User: The binder, an antibody Fv, covers a helix near the C-terminus of its target and the loops beside it. The target is a DHHA1 domain-containing protein from a Verrucomicrobiota bacterium.

Target sequence: MDHLRAVQGVIVAVFFEELADGKVRVSMRSKTDAVDACAICQKFGGGGHTLAAGARVRGTLADVEERVLAEVCVRVEACPPQSS

Starting binder: VH: DVQLQESGPSLVKPSQTLSLTCSVTGDSINSYFRSWIRKFPGNRLEYMGYVLYRGSTEYNPSLKSRISITRDTSKNQYYLDLNSVTTEDTATYYCANTLQYYWGQGTLVTVSA VL: DIVLTQSPATLSVTPGNSVSLSCRASQSVSNLLHWYQQKSHESPRLLIKANGQRSSGIPSRFSGSGSGTDFTLSINSVETEDFGMYFCQQLDNLPYTFGGGTKLEIK

What does that surface offer?

Reply: The helix presents charged D63, E66, R67 and R75 around a nonpolar patch of L69, A70, C73 and V74. E77, C79 and Q82 follow in a loop, and K43 lies nearby. All structures and binding outcomes here are computed predictions, not measurements.

Binder residues are marked HC for heavy chain or LC for light chain, numbered sequentially along each, and unmarked residues are the target's. Each variant is made from, and compared with, the best design so far, called the template.

User: HC T98 rests against C79, LC L32 against R75, and LC L91 grazes V74 and R75. Do HC T98G, LC L32S and LC L91D together leave affinity intact?

Reply: No, predicted affinity drops sharply, and the template stays. No reliable pose emerges. Stripping away nonpolar surface and putting a charge near V74 could both hurt, but the edits cannot be separated.

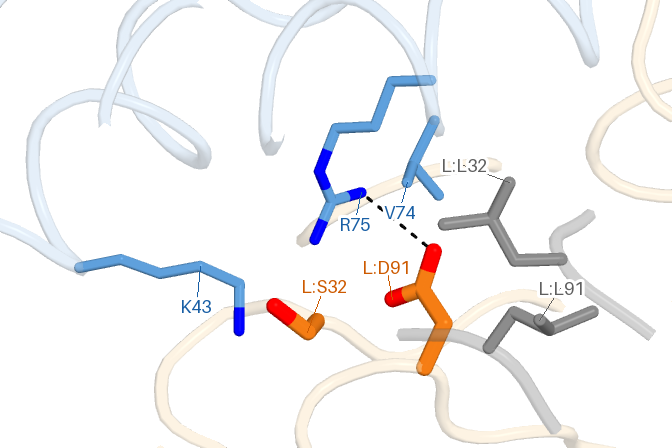
LC L91D and LC L32S near K43, V74 and R75, with old side chains gray, new ones orange and target residues blue. Throughout, dashed lines are the polar contacts of just the one model drawn; the description keeps to bonds found in a majority of the models.

User: With LC L32V alone, shortening the leucine against R75, would the binder hold on more firmly?

Reply: Yes, more firmly in the prediction, so this becomes the template. The valine only brushes V74 and R75, and HC T98 loses C79. A compact nonpolar residue may fit better here, though the contacts don't explain the gain.

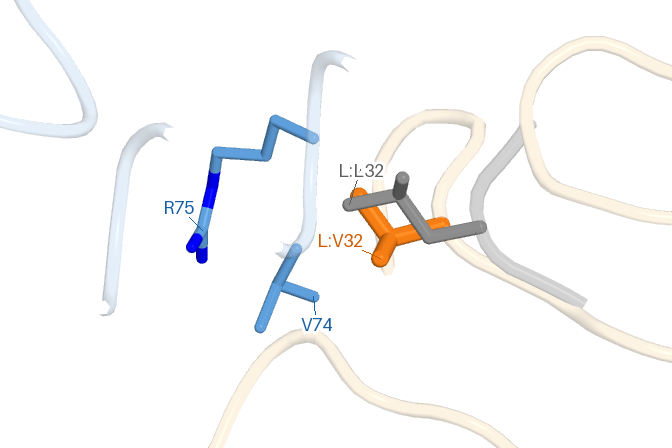
LC L32V beside V74 and R75.

User: HC Y101 hydrogen-bonds to E77. Is the effect of HC Y101R on affinity positive, negative or null?

Reply: Negative, as modelled, so it is set aside. Despite its opposite charge, the arginine finds no stable partner in E77. LC K49 gains a salt bridge to E77 and HC E58 one to R67, but LC H34 loses its bond to E77, LC N31 its bond to A34, and HC R54 its bridge to D63. Disturbed hydrogen bonding around E77 may be the cost.

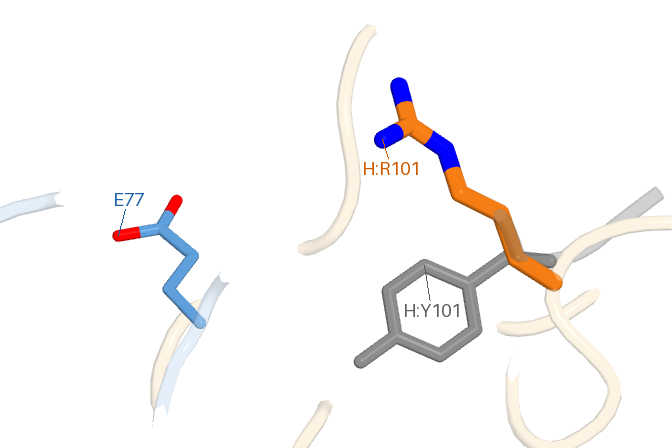
HC Y101R near E77.

User: HC Y32 lies on L69, A70 and C79, and HC S56 hydrogen-bonds to E66. Does affinity survive HC Y32F with HC S56T?

Reply: Predicted affinity actually increases, and both edits enter the template. The phenylalanine also reaches C73 and P80. The threonine bonds to D63 and E66 and leans on E66 and R67. Elsewhere, HC R54 loses its bridge to D63 and sits near the like-charged R5. A ring without a hydroxyl plausibly suits the nonpolar patch, while threonine adds packing, but either edit could account for the gain.

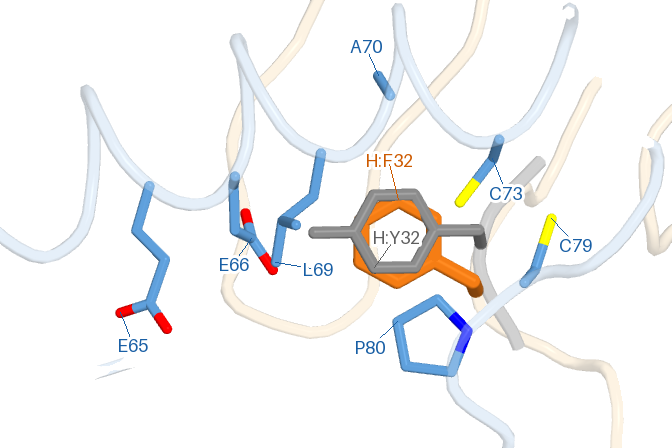
HC Y32F among E66, L69, A70, C73, C79 and P80.

User: HC Y50 skims A70, HC L52 sits against E66, and HC T56 engages D63, E66 and R67. Would HC Y50N, HC L52I and HC T56N tighten the hold?

Reply: No, the predicted hold is far weaker, and none is kept. HC N50 has no lasting contact, though HC I52 reaches E66 and A70. HC N56 still bonds to D63 and E66 but loses R67 and its backbone bond to E66. HC F33 leaves C79, and HC E58 approaches E71. Lost packing and that repulsion may both contribute.

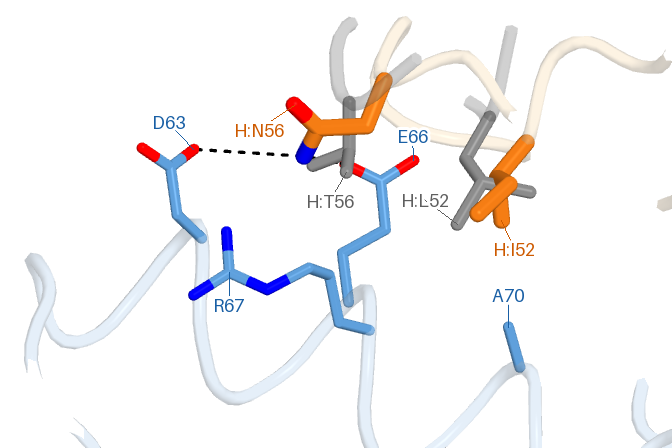
HC T56N and HC L52I near D63, E66, R67 and A70.

User: In the template, LC V32 nestles against V74, while LC S55 has no consistent contact. What is the effect of LC V32L with LC S55A?

Reply: Negative in the prediction, so the template stands. The leucine touches V74 and R75, but LC D92 loses its backbone bond to R75. Since LC A55 remains out of contact, the leucine is the likelier cause, matching the earlier preference for valine.

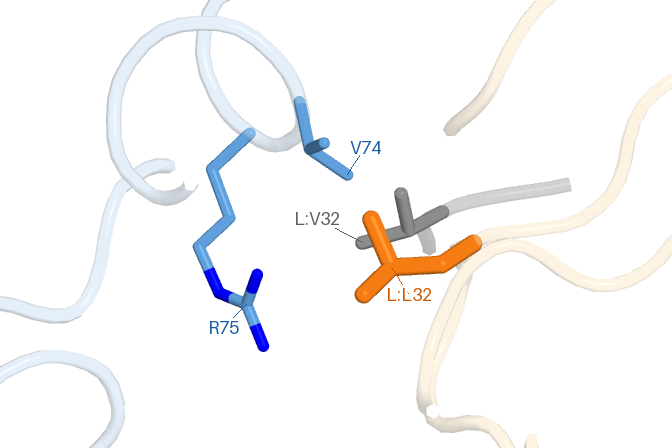
LC V32L beside V74 and R75.

User: HC Y53 touches Q82 and bonds to E66 through its backbone, and HC L99 lies on V74 and E77. LC D92 makes backbone bonds to K43 and R75 and a salt bridge to R75. Do HC Y53N, HC L99A and LC D92P preserve affinity?

Reply: No, computed affinity falls steeply, and all are discarded. The pose shifts. HC N53 keeps only the backbone bond, HC A99 loses steady contact, and LC P92 hardly meets K43 or R75. Removing nonpolar packing and polar anchors together probably unseats the binder.

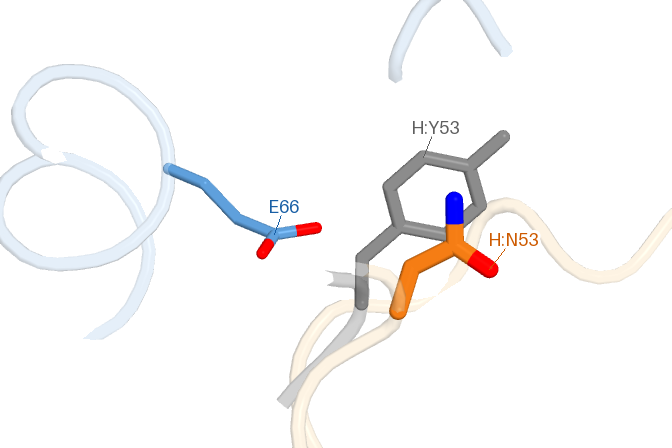
HC Y53N near E66, with the old binder laid onto the new pose.

User: HC R54 bridges to E65, contacts E66 and sits near R5. HC Y101 bonds to E77, and LC N51 grazes A34. Would HC R54G, HC Y101R and LC N51R give a firmer grip?

Reply: Yes, a firmer one is predicted, and all three join the template. HC G54 keeps the backbone bond to E66, with no charge to repel R5. LC R51 lies along A34 and bonds to the backbone of R75 and V76, where carbonyls at a helix end suit a positive donor. HC F32 also gains E66. HC R101 again has no stable contact and was unfavorable alone, so the other edits probably supply the gain, in unknown shares.

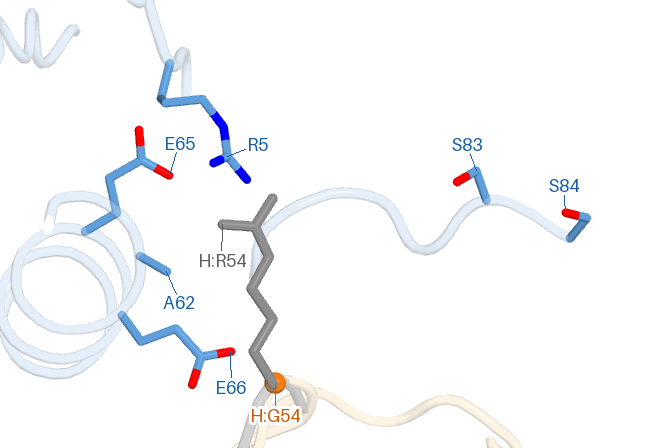
HC R54G near R5, A62, E65 and E66.

User: HC L99 covers V74 and E77, and LC R51 holds A34, R75 and V76. Which way do HC L99Q and LC R51Y move affinity?

Reply: Strongly downward in the prediction, so neither is kept. The glutamine bonds to the backbone of C73, V76 and E77 but leaves V74. The tyrosine bonds to A34 and touches V35 and R75, without the arginine's bonds to the helix end. The new hydrogen bonds apparently cannot replace those losses.

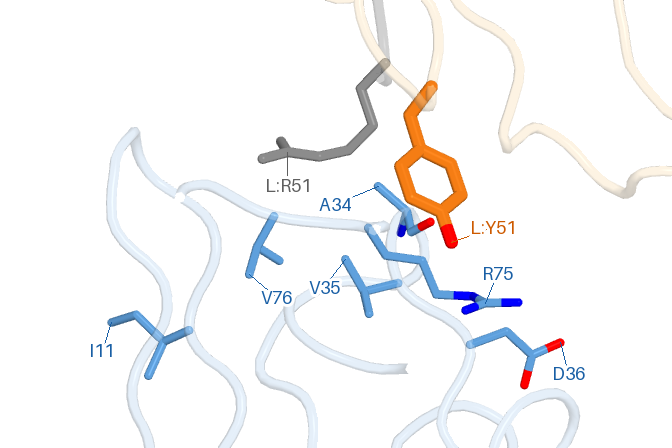
LC R51Y among A34, V35, R75 and V76.

User: HC F32 spans E66, L69, A70, C73 and C79, LC V32 touches V74, and LC R51 reaches A34 and the helix end. Is affinity intact after HC F32L, LC V32L and LC R51H?

Reply: No, predicted affinity drops, and the template is unchanged. HC L32 retains only A70 and C73, LC L32 trades V74 for R75, and LC H51 just skims A34 and R75. Leucine likely covers too little of the patch and histidine reaches too short a distance, though no edit is isolated.

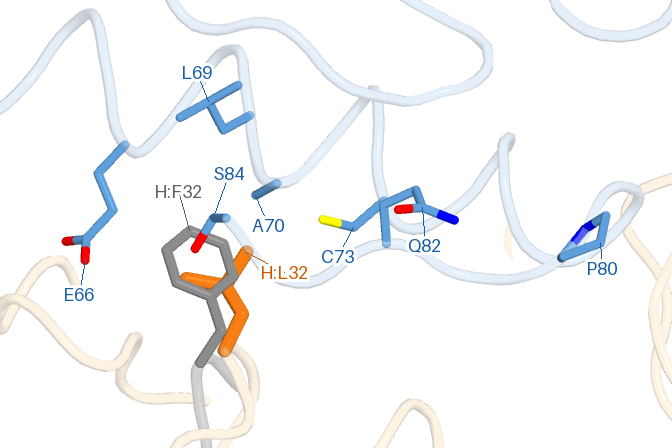
HC F32L near E66, L69, A70 and C73.

User: HC G55 brushes E66, and LC K49, in the framework, rests on E77. Would the binder hold more firmly with HC G55E and LC K49R?

Reply: No, less firmly as modelled, so both are dropped. The arginine adds a salt bridge and a hydrogen bond to E77, but LC N31 loses its bond to A34. The glutamate scarcely touches E66. Placing an acid near that acid, or losing glycine's flexibility, may outweigh the new bridge.

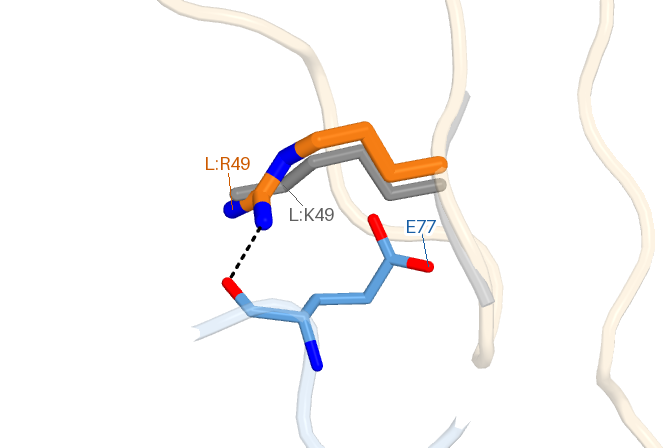
LC K49R beside E77.

User: HC F33 covers A70, V74 and C79, HC L52 touches E66, and LC H34 bonds to E77. Are HC F33E, HC L52R and LC H34E positive, negative or null together?

Reply: Strongly negative in the prediction, with no dependable pose, so the template stays. One glutamate would face the nonpolar patch and the other E77. Both are plausible liabilities, though the arginine may contribute too.

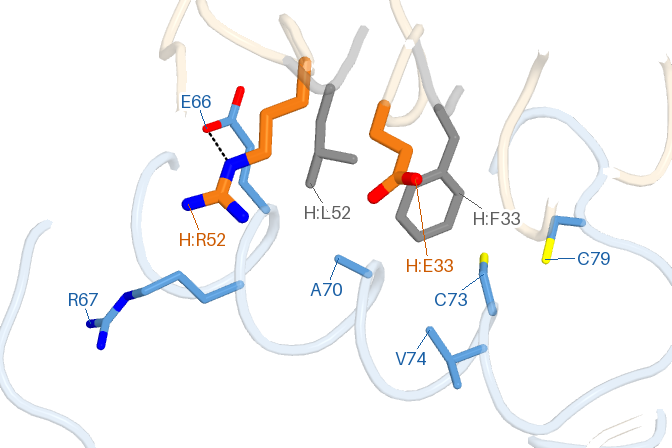
HC L52R and HC F33E near E66, R67, A70, V74 and C79.

User: HC F32 spreads across the nonpolar patch, HC G55 grazes E66, and LC D92 binds K43 and R75. Do HC F32I, HC G55S and LC D92L maintain affinity?

Reply: No, computed affinity drops a long way, and none is retained. The isoleucine touches only C79, the serine still just grazes E66, and the leucine keeps the backbone bond to K43 but loses R75. Giving up both the ring's coverage and the hold on R75 probably explains it.

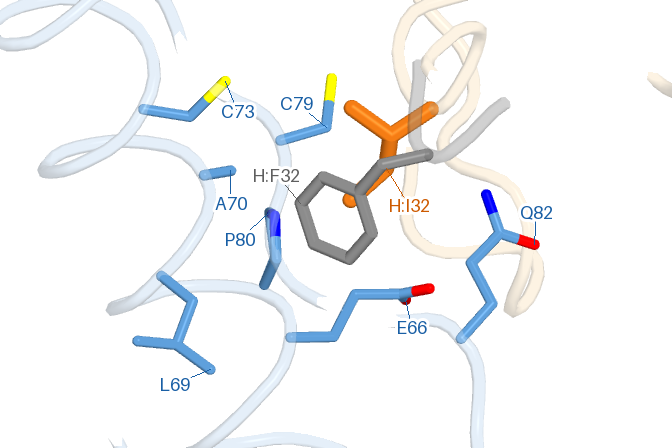
HC F32I near L69, A70, C73 and C79.

User: Would HC L52F alone, enlarging the residue against E66, strengthen the hold?

Reply: No, the predicted hold weakens, so leucine stays. The new ring reaches E66, L69 and A70, but HC F32 loses those very residues. The two rings seem to compete for one surface.

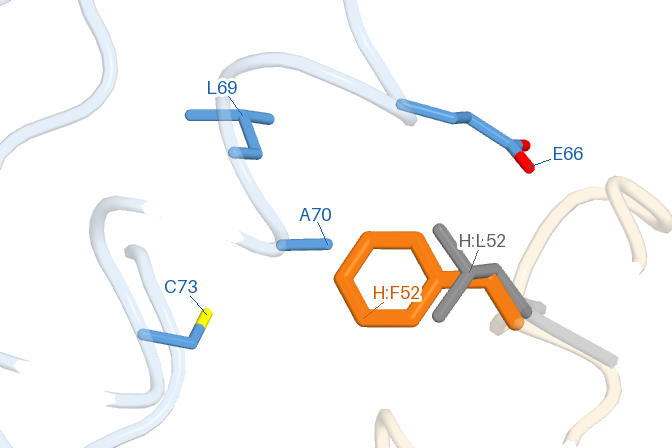
HC L52F near E66, L69, A70 and C73.

User: HC T56 engages D63, E66 and R67, LC D92 binds K43 and R75, and LC Y96 skims V74. What is the effect of HC T56S, LC D92N and LC Y96W?

Reply: About null in the prediction, so the template remains. The serine keeps the hydrogen bonds but loses the packing. The asparagine replaces the R75 salt bridge with a hydrogen bond. The tryptophan settles on V74 as LC V32 leaves it. These substitutions may each be tolerated, or their effects may cancel.

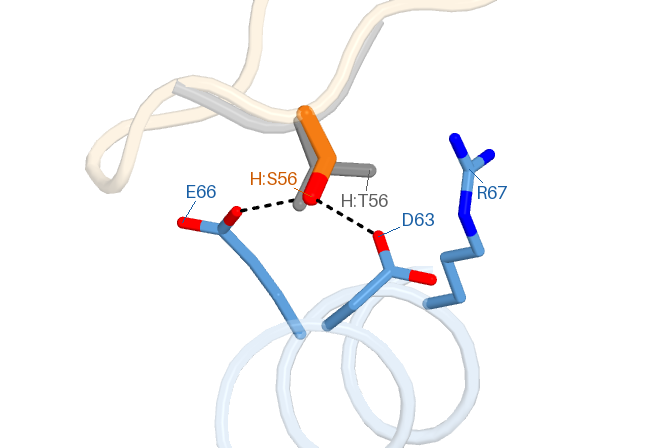
HC T56S beside D63, E66 and R67.

User: HC L52 rests on E66, HC Y53 now only brushes E66 and Q82, and LC R51 holds A34, R75 and V76. Does affinity withstand HC L52Y, HC Y53M and LC R51S?

Reply: No, predicted affinity plunges, and the variant is set aside. No pose is trustworthy. Tyrosine may crowd HC F32 as phenylalanine seems to, and serine is probably too short to replace the arginine's bonds.

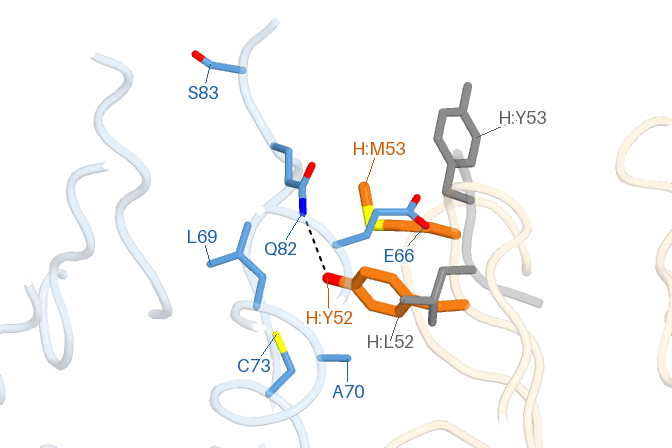
HC L52Y and HC Y53M near E66, L69, A70 and Q82.

User: HC S31 has no lasting contact, HC L52 touches E66, and HC T57 grazes R67. Would HC S31G, HC L52V and HC T57V make the binder hold more firmly?

Reply: No, less firmly in the prediction, so the template stands. HC V52 still touches E66, while HC G31 and HC V57 make no stable contact. The contacts change too little to explain the loss.

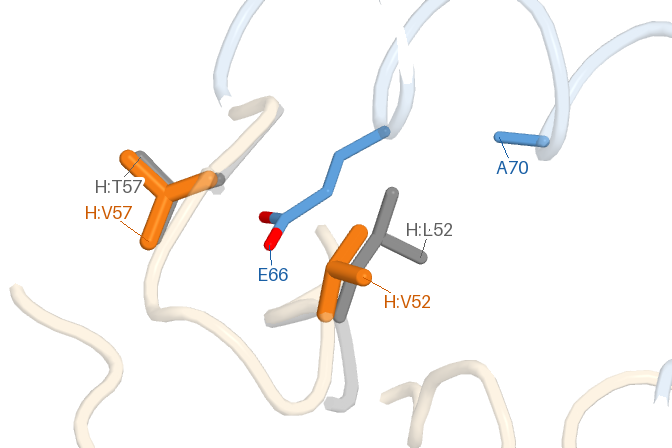
HC L52V and HC T57V near E66 and A70.

User: Which design is best overall?

Reply: The template carrying HC Y32F, HC R54G, HC S56T, HC Y101R, LC L32V and LC N51R. It is predicted to bind far better than the starting design, with a confidently modelled interface.

Its sequence: VH: DVQLQESGPSLVKPSQTLSLTCSVTGDSINSFFRSWIRKFPGNRLEYMGYVLYGGTTEYNPSLKSRISITRDTSKNQYYLDLNSVTTEDTATYYCANTLQRYWGQGTLVTVSA VL: DIVLTQSPATLSVTPGNSVSLSCRASQSVSNVLHWYQQKSHESPRLLIKARGQRSSGIPSRFSGSGSGTDFTLSINSVETEDFGMYFCQQLDNLPYTFGGGTKLEIK

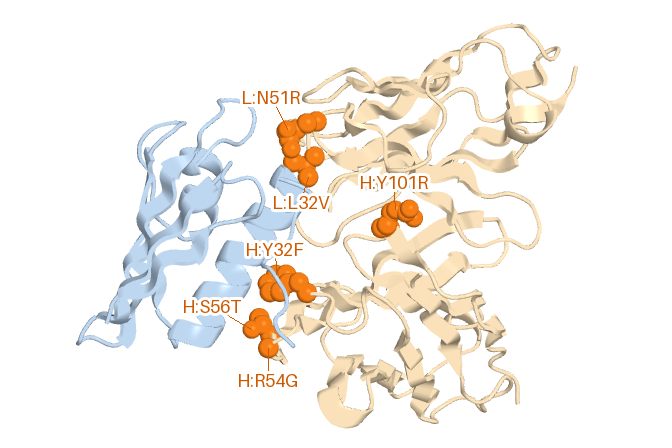
The whole final complex, with the target pale blue, the binder pale orange and side chains that differ from the start as orange spheres.

User: What does this target want from a binder?

Reply: The predictions favor nonpolar cover along the helix, with phenylalanines at HC 32 and HC 33 over the patch from L69 to C79, and leucine at HC 99 on V74. Beside these, they favor leucine over phenylalanine at HC 52 and valine over leucine at LC 32. Those last two preferences rest on single edits, while most others are inferred from combinations.

Around that core, they favor well-placed polar groups: a small hydroxyl residue at HC 56 for D63 and E66, histidine at LC 34 for E77, arginine at LC 51 for the backbone of R75 and V76, and aspartate or perhaps asparagine at LC 92 for R75. Glycine at HC 54 keeps the backbone bond to E66 without a charge near R5.

They disfavor charged or polar replacements on the nonpolar patch, new acids near E66 or E77, and bulk that displaces HC F32. An added hydrogen bond or salt bridge is no assurance of better predicted binding when existing contacts are lost along the way.